The target is an IraD/Gp25-like domain-containing protein.

Target sequence: MVTIKDPIIEIEAGTALDSTAKEVYRNLQVLYNTVAGEQALDRDFGIDASILDHPQENAKVLLVAEYVRKTERYEPRASVARVEWTAGQSQDGTMTPKVVIELV

Starting nanobody, numbered sequentially along the chain: EVQLVESGGGVVQPGGSLRLSCAASGFTFSRRAMYWYRQAAGIERELIAAILSDGNSEYVDSVKGRFTISRDNSENTMYLQMNSLRAEDTGLYYCARFNYNGDGPSLSKNMIWGQGTLVTVSS

Structure prediction before any mutation:
Amino acid sequence: MVTIKDPIIEIEAGTALDSTAKEVYRNLQVLYNTVAGEQALDRDFGIDASILDHPQENAKVLLVAEYVRKTERYEPRASVARVEWTAGQSQDGTMTPKVVIELV
Amino acid sequence: EVQLVESGGGVVQPGGSLRLSCAASGFTFSRRAMYWYRQAAGIERELIAAILSDGNSEYVDSVKGRFTISRDNSENTMYLQMNSLRAEDTGLYYCARFNYNGDGPSLSKNMIWGQGTLVTVSS
């Protein structure tokens, strides 16, 4: 079993850290750290936890698609430029996604 | 209306290559992530590759290193270059884009699909 940790969000280098960038960052933190179904008024808000039921390599591509889909739907000022994967320290099978965001 | 049309499927021997195309219309292709799915007989469609608007891509393990997803935004076309094909790659291949306003419970329930193109890998 592989554990996929909550994503690290990075605004692409060279982006001004103005109020818009900070707002987008905060919104994406909430979006990516909410399990879909937790928001009673919008059950699609958040990330579909059933993705983690798949084998690690399949879960990676599904999570990329989910981060892109949810970003397009809930924070259209951001675009997912790429997702990078970092293996956890030691042998615990942990992978951490880094979602790199471009402001549009 | 959004349309996705796959082509390029066929019959090849193991170890062979095919290049699939997905022609897209009815939306701003250059701004949208695109996906390839495949479906073997008796199995649900599975996502195999994703490509973001800037060309960044991700693959399932079973195709990583053998398949390359790419896009030509000037031609509104996505491609899947499939090399080193194996018998288990046989199936119906779909291009997909997520439904902008979809609210289904899973990725596959929120996709707009093409009609599929058949790939058969057999000796």

All structures and effects on binding described here are computed estimates, presumably reasonable but not measured.

## Candidate 1: L107G and N110I

The binder's CDR3 takes L107G and N110I, and the predicted effect is negative. In the starting design, L107 rests against target A65 and R69, and N110 also meets that arginine. Glycine removes the leucine's packing surface and may loosen the loop, but the candidate cannot be placed reliably on the target, so the cause is uncertain. The starting design stays.

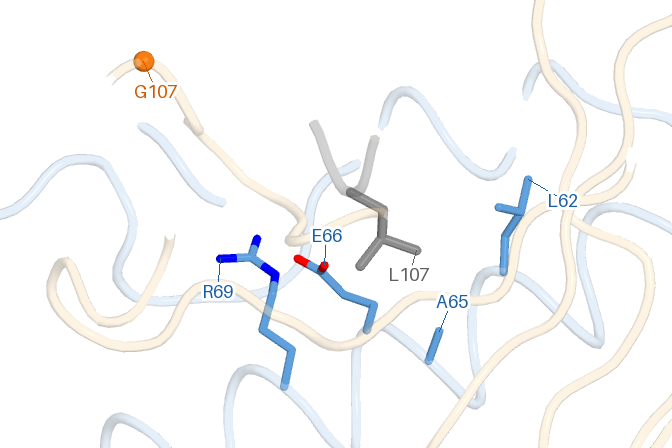
L107G laid onto the earlier pose near target L62, A65, E66 and R69, with the old side chain gray, the new residue orange and target residues blue. Dashes in these pictures mark polar contacts in a single prediction; some don't hold up in repeat predictions, and the text doesn't count them.

## Candidate 2: N56T and N110I

Pairing N56T in CDR2 with N110I is predicted to be about neutral, and neither is kept. T56 still packs against target R82 but loses the asparagine's hydrogen bond to the backbone of target V83, while I110 stays on target R69. Elsewhere, binder E58 gains a hydrogen bond to target W85 and binder F98 packs more widely, as binder D61 and L107 lose some contact. These shifts may cancel.

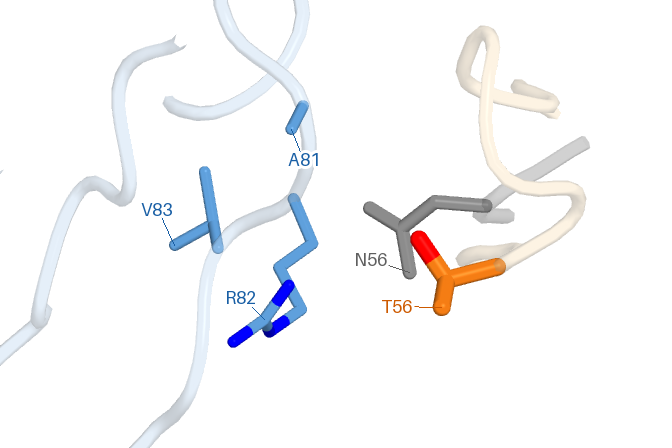
N56T beside target A81, R82 and V83.

## Candidate 3: G104S and N110L

With G104S and N110L in CDR3, the modelled interaction is essentially unchanged, so the starting design remains. G104 only grazes target D44, and serine finds no lasting partner. L110 lies against target R69, as asparagine and isoleucine do, suggesting that this packing needs no amide.

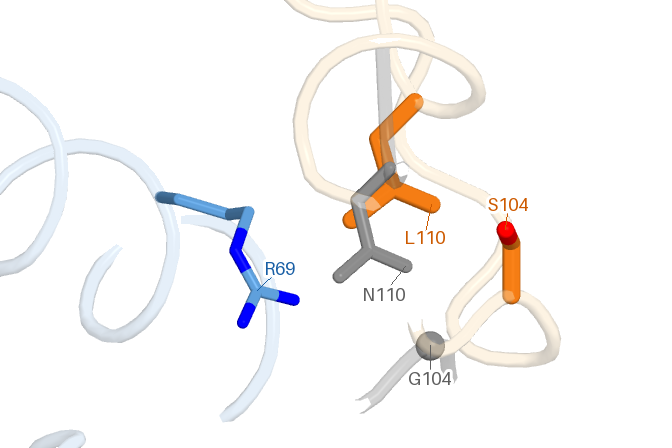
N110L and G104S with target R69.

## Candidate 4: F98Y and G102E

The CDR3 replacements F98Y and G102E give a candidate that is superior by the score, and both are carried forward. Tyrosine covers target R69 and E72 just as phenylalanine does. Binder E102 loses the glycine's backbone hydrogen bond to target R73 and gains no stable contact. Binder N110 leaves target R69, and binder E58 bonds to target W85. That bond also appears in candidate 2 without benefit, so the contacts do not explain the gain.

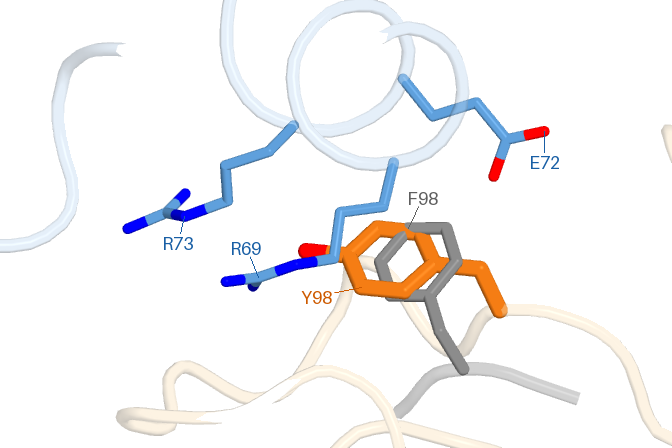
F98Y near target R69, E72 and R73.

## Candidate 5: Y35W and L52A

Y35W in CDR1 together with L52A in CDR2 is predicted to be strongly deleterious, and both are dropped. In the best design so far, Y35 sits on target A65, and L52 contacts target V64, A81 and R82. No dependable pose emerges for the candidate. Tryptophan may crowd the target helix, and alanine may leave a gap between helix and strand.

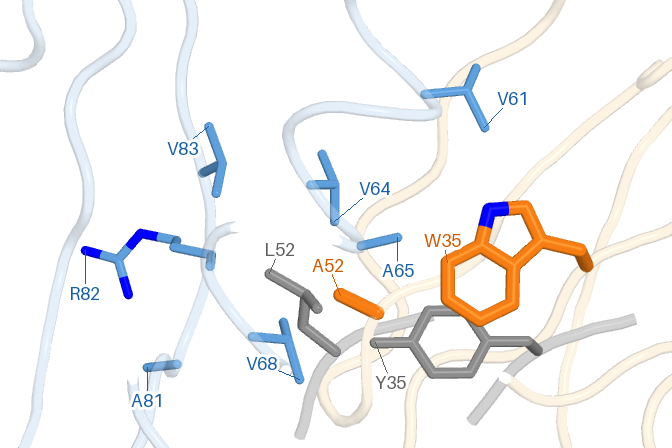
L52A and Y35W among target V64, A65, V68, A81 and R82.

## Candidate 6: E58G and Y59F

When CDR2 takes E58G and Y59F, the modelled interaction gets much weaker, and neither is kept. Binder E58 lies along target K60 and V61 and hydrogen-bonds to target W85, whereas binder Y59 only brushes target E57 and V61. Losing the glutamate side chain is a plausible cause, but the replacements are not separated and the new arrangement is uncertain.

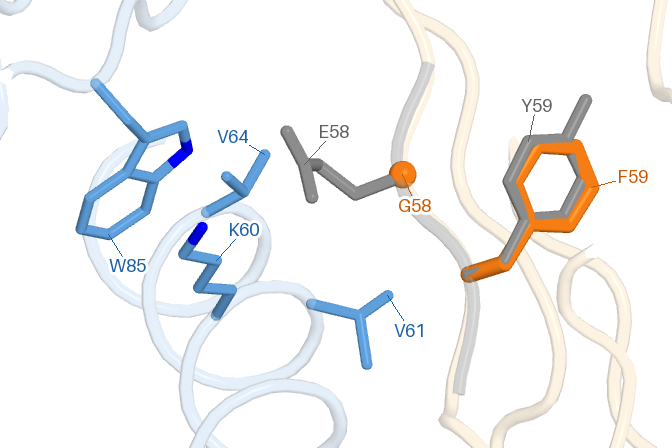
E58G and Y59F laid onto the earlier pose, with target K60, V61, V64 and W85.

## Candidate 7: L52F and E58Q

L52F and E58Q, both in CDR2, make the design far inferior by the score and are set aside. The complex is too uncertain to read. A rigid ring may not fit where leucine meets target V64, A81 and R82. Glutamine could still hydrogen-bond to target W85, but it lacks the negative charge that may suit the neighbouring target K60.

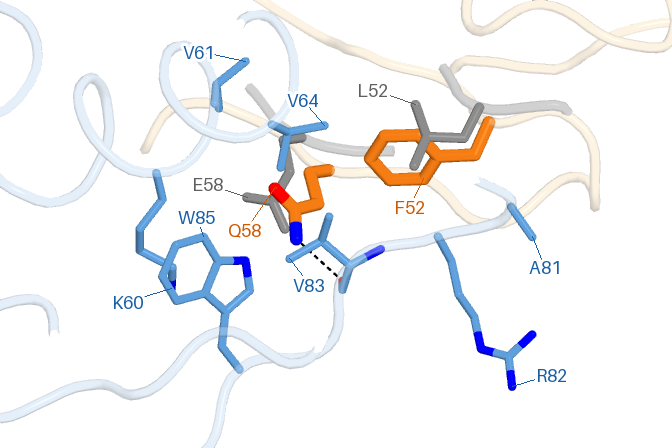
L52F and E58Q with target K60, V64, A81, R82 and W85.

## Candidate 8: R32K and L107G

For R32K in CDR1 with L107G in CDR3, the predicted effect is roughly neutral, and the best design so far is unchanged. Lysine preserves the arginine's salt bridge to target E72, so either positive side chain seems to serve. Glycine gives up the packing against target A65 and R69 with no evident net cost. Losing that leucine is therefore an incomplete explanation for candidate 1.

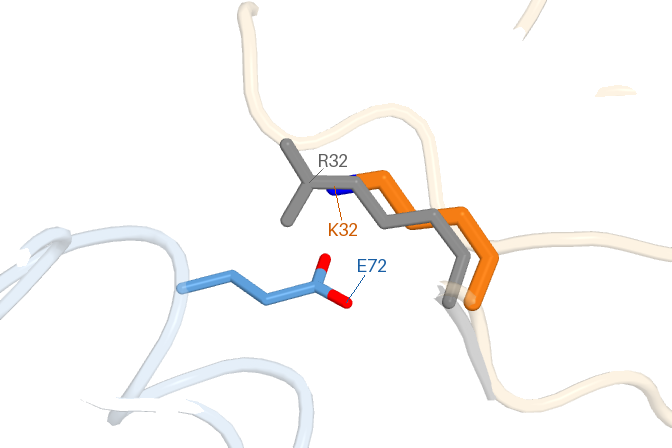
R32K opposite target E72.

## Candidate 9: Y35W and L52N

Combining Y35W with L52N has a strongly negative predicted effect, and the pair is discarded. With no trustworthy pose, the explanation rests on the old contacts: asparagine would put a polar amide where leucine meets the nonpolar target V64 and A81. However, candidate 5 shares Y35W, so excess bulk against target A65 could account for both results.

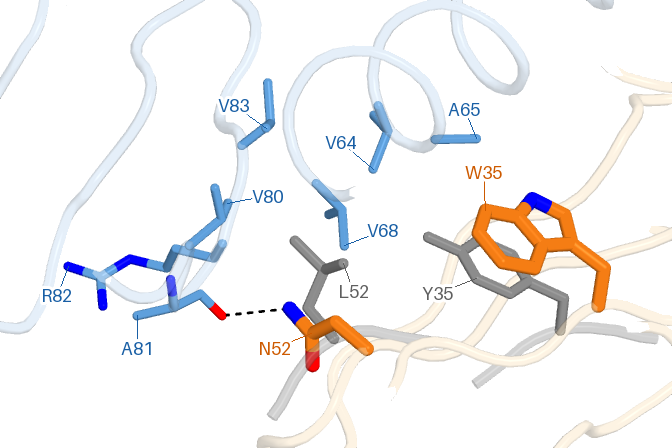
L52N and Y35W near target V64, A65, V68, A81 and R82.

## Candidate 10: R31T and R32H

R31T and R32H in CDR1 are predicted to be highly deleterious and are not adopted. Beforehand, R31 has a backbone hydrogen bond with target S79, and R32 forms the salt bridge to target E72. The candidate's own contacts cannot be assigned. Histidine is shorter than arginine or lysine and mostly uncharged, so it probably cannot hold the bridge, and threonine removes another positive charge.

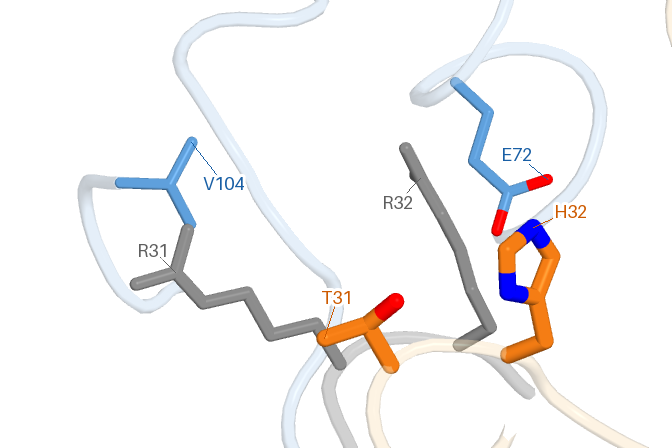
R31T and R32H with target E72 and V104.

## Candidate 11: E102Y and D103Y

After E102Y and D103Y in the binder's CDR3, the modelled interaction gets weaker, so both acidic residues stay. Binder E102 has no regular partner, but binder D103 forms a salt bridge with target R73. Tyrosine cannot supply that charge, which may explain the loss, although no reliable pose confirms it.

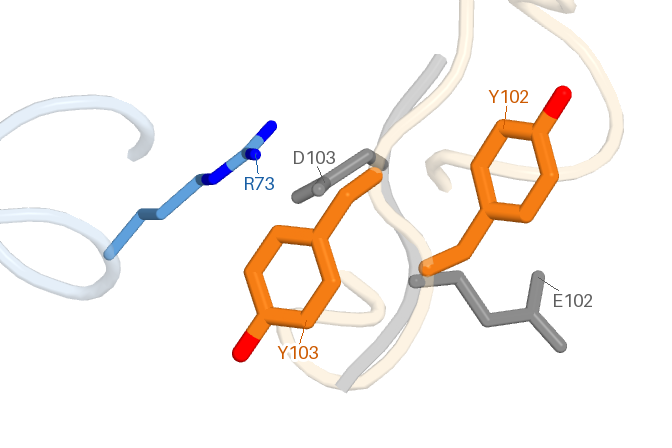
D103Y and E102Y beside target R73.

## Candidate 12: N56T and Y98F

The candidate carrying N56T in CDR2 and Y98F in CDR3 is inferior by the score and is not retained. Its placement is unresolved. Threonine may again lose the bond to the backbone of target V83, while phenylalanine removes a hydroxyl from the ring beside target R69 and E72. Since N56T is tolerated in candidate 2, any cost it carries seems to depend on context.

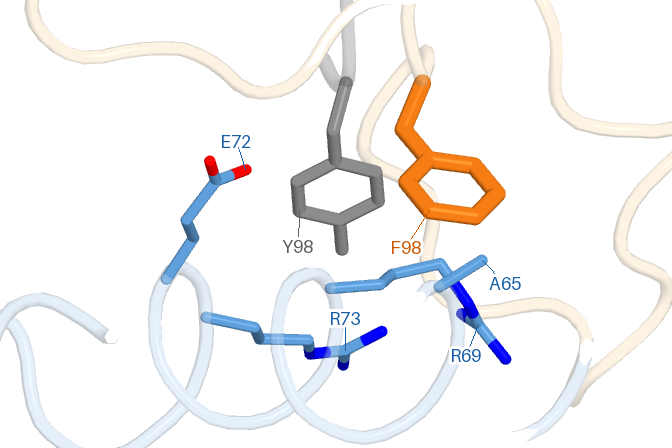
Y98F near target A65, R69, E72 and R73.

## Candidate 13: L52R and L107Y

With L52R in CDR2 and L107Y in CDR3, the predicted effect is sharply negative, and both leucines remain. The binder finds no convincing position. Arginine would bring a positive charge to a largely nonpolar patch beside target R82, and tyrosine adds bulk against target A65 and R69. Every candidate so far that replaces L52 fares much worse, suggesting a need for leucine's size and nonpolar shape, though each has a second replacement.

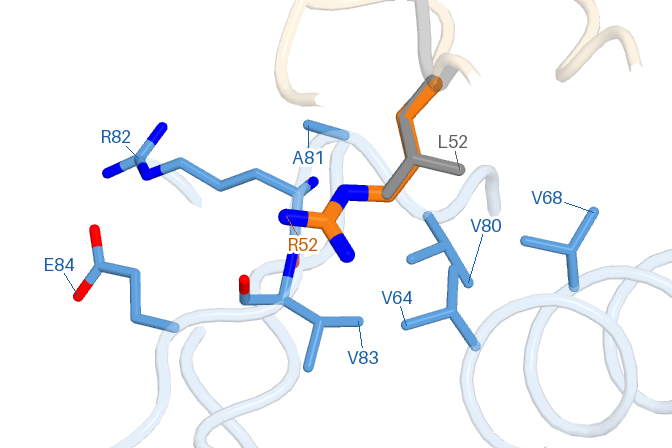
L52R laid onto the earlier pose among target V64, V68, V80, A81 and R82.

## Candidate 14: R32K and S53I

R32K in CDR1 and S53I in CDR2 are together predicted to be strongly beneficial, and both enter the best design so far. Serine only skims target V80, A81 and E102, whereas isoleucine packs against target V80 and A81, a nonpolar stretch of strand suited to its branched side chain. Binder R31 gains a hydrogen bond to target S79, and binder E58 reaches target V64. K32 now hardly meets target E72, so the contacts point toward I53, although it is not tested alone.

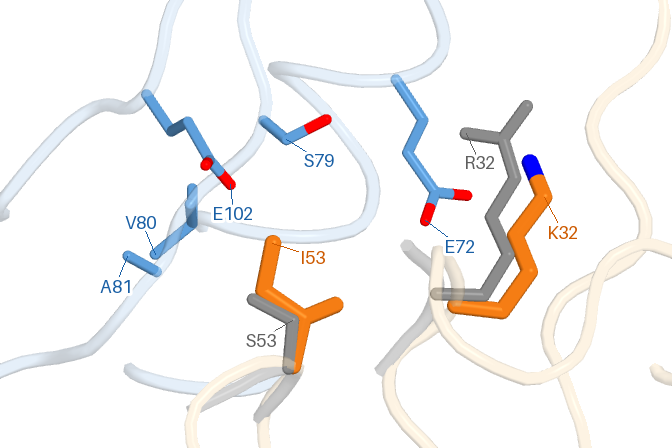
S53I and R32K with target E72, S79, V80, A81 and E102.

## Candidate 15: I53S and E102Y

Applying I53S in CDR2 and E102Y in CDR3 makes the modelled interaction much weaker, and neither is kept. Serine loses the packing on target V80 and A81, and binder R31, D54 and E58 also shed contacts. Binder Y102 gains a backbone hydrogen bond to target R73, and binder K32 recovers its salt bridge, but these do not compensate. This supports the inference that nonpolar packing at position 53 matters.

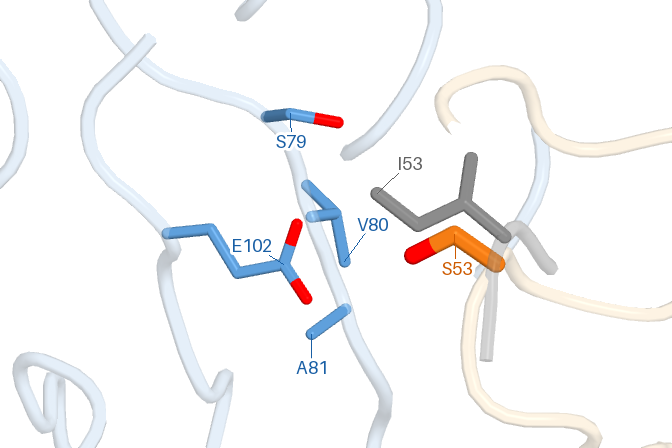
I53S beside target S79, V80, A81 and E102.

## Candidate 16: Y98F and Y100E

Y98F and Y100E in CDR3 yield a design that is superior by the score, and both are kept. F98 holds target R69 and adds target A65. Y100 packs against target E72 and R73 and bonds to the latter's backbone; E100 still touches target E72 and has a backbone hydrogen bond to target R73.

Binder K32 regains its salt bridge to target E72, and binder D61 adds a backbone hydrogen bond to target N58. These gains may outweigh the like charges now close together, binder E100 by target E72 and binder D103 by target D44. Neither replacement can be credited alone.

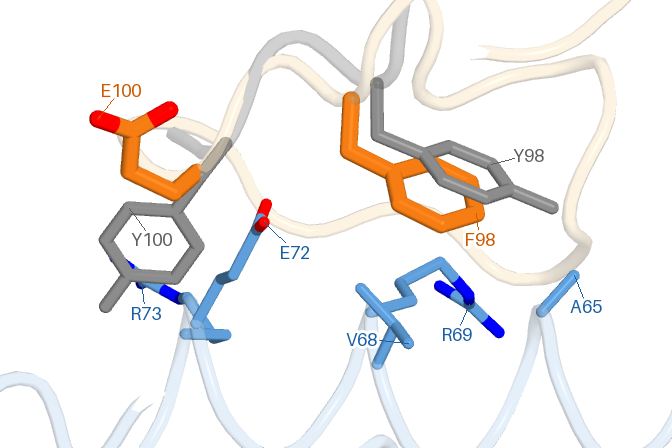
Y98F and Y100E among target A65, V68, R69, E72 and R73.

## The resulting design

Candidate 16 is the best overall. It carries R32K, S53I, Y100E and G102E, with position 98 back to phenylalanine. It is far superior to the start by the score, and its interface is predicted with moderate confidence.

Final sequence: EVQLVESGGGVVQPGGSLRLSCAASGFTFSRKAMYWYRQAAGIERELIAAILIDGNSEYVDSVKGRFTISRDNSENTMYLQMNSLRAEDTGLYYCARFNENEDGPSLSKNMIWGQGTLVTVSS

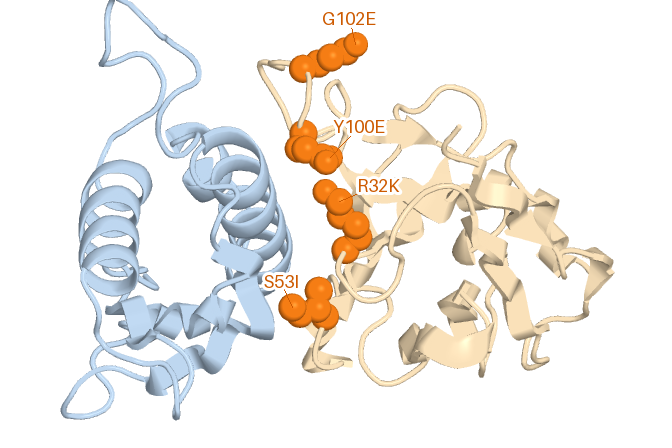
The whole complex, with the target pale blue, the binder pale orange and side chains that differ from the start as orange spheres.

## What the predictions favor

Because replacements come in pairs, preferences at single positions are inferences. The clearest lie in CDR2, where the predictions favor leucine at 52 and isoleucine at 53, covering target V64, V80, A81 and R82. Polar binder residues surround this patch: D54 forms a salt bridge with target R82, N56 bonds to the backbone of target V83, and E58 bonds to target W85.

Along the target helix, the predictions favor binder Y35 against target A65, an aromatic ring at 98 against target R69, lysine or arginine at 32 for target E72, and aspartate at 103 for target R73. Binder R31 adds a salt bridge to target E102. Binder positions 104, 107 and 110 appear more tolerant, depending on their context.

The predictions argue against small, polar, charged or aromatic replacements at 52, serine at 53 and tryptophan at 35. They also disfavor removing the positive charges at 31 and 32 together, or the negative charge at 58 or 103.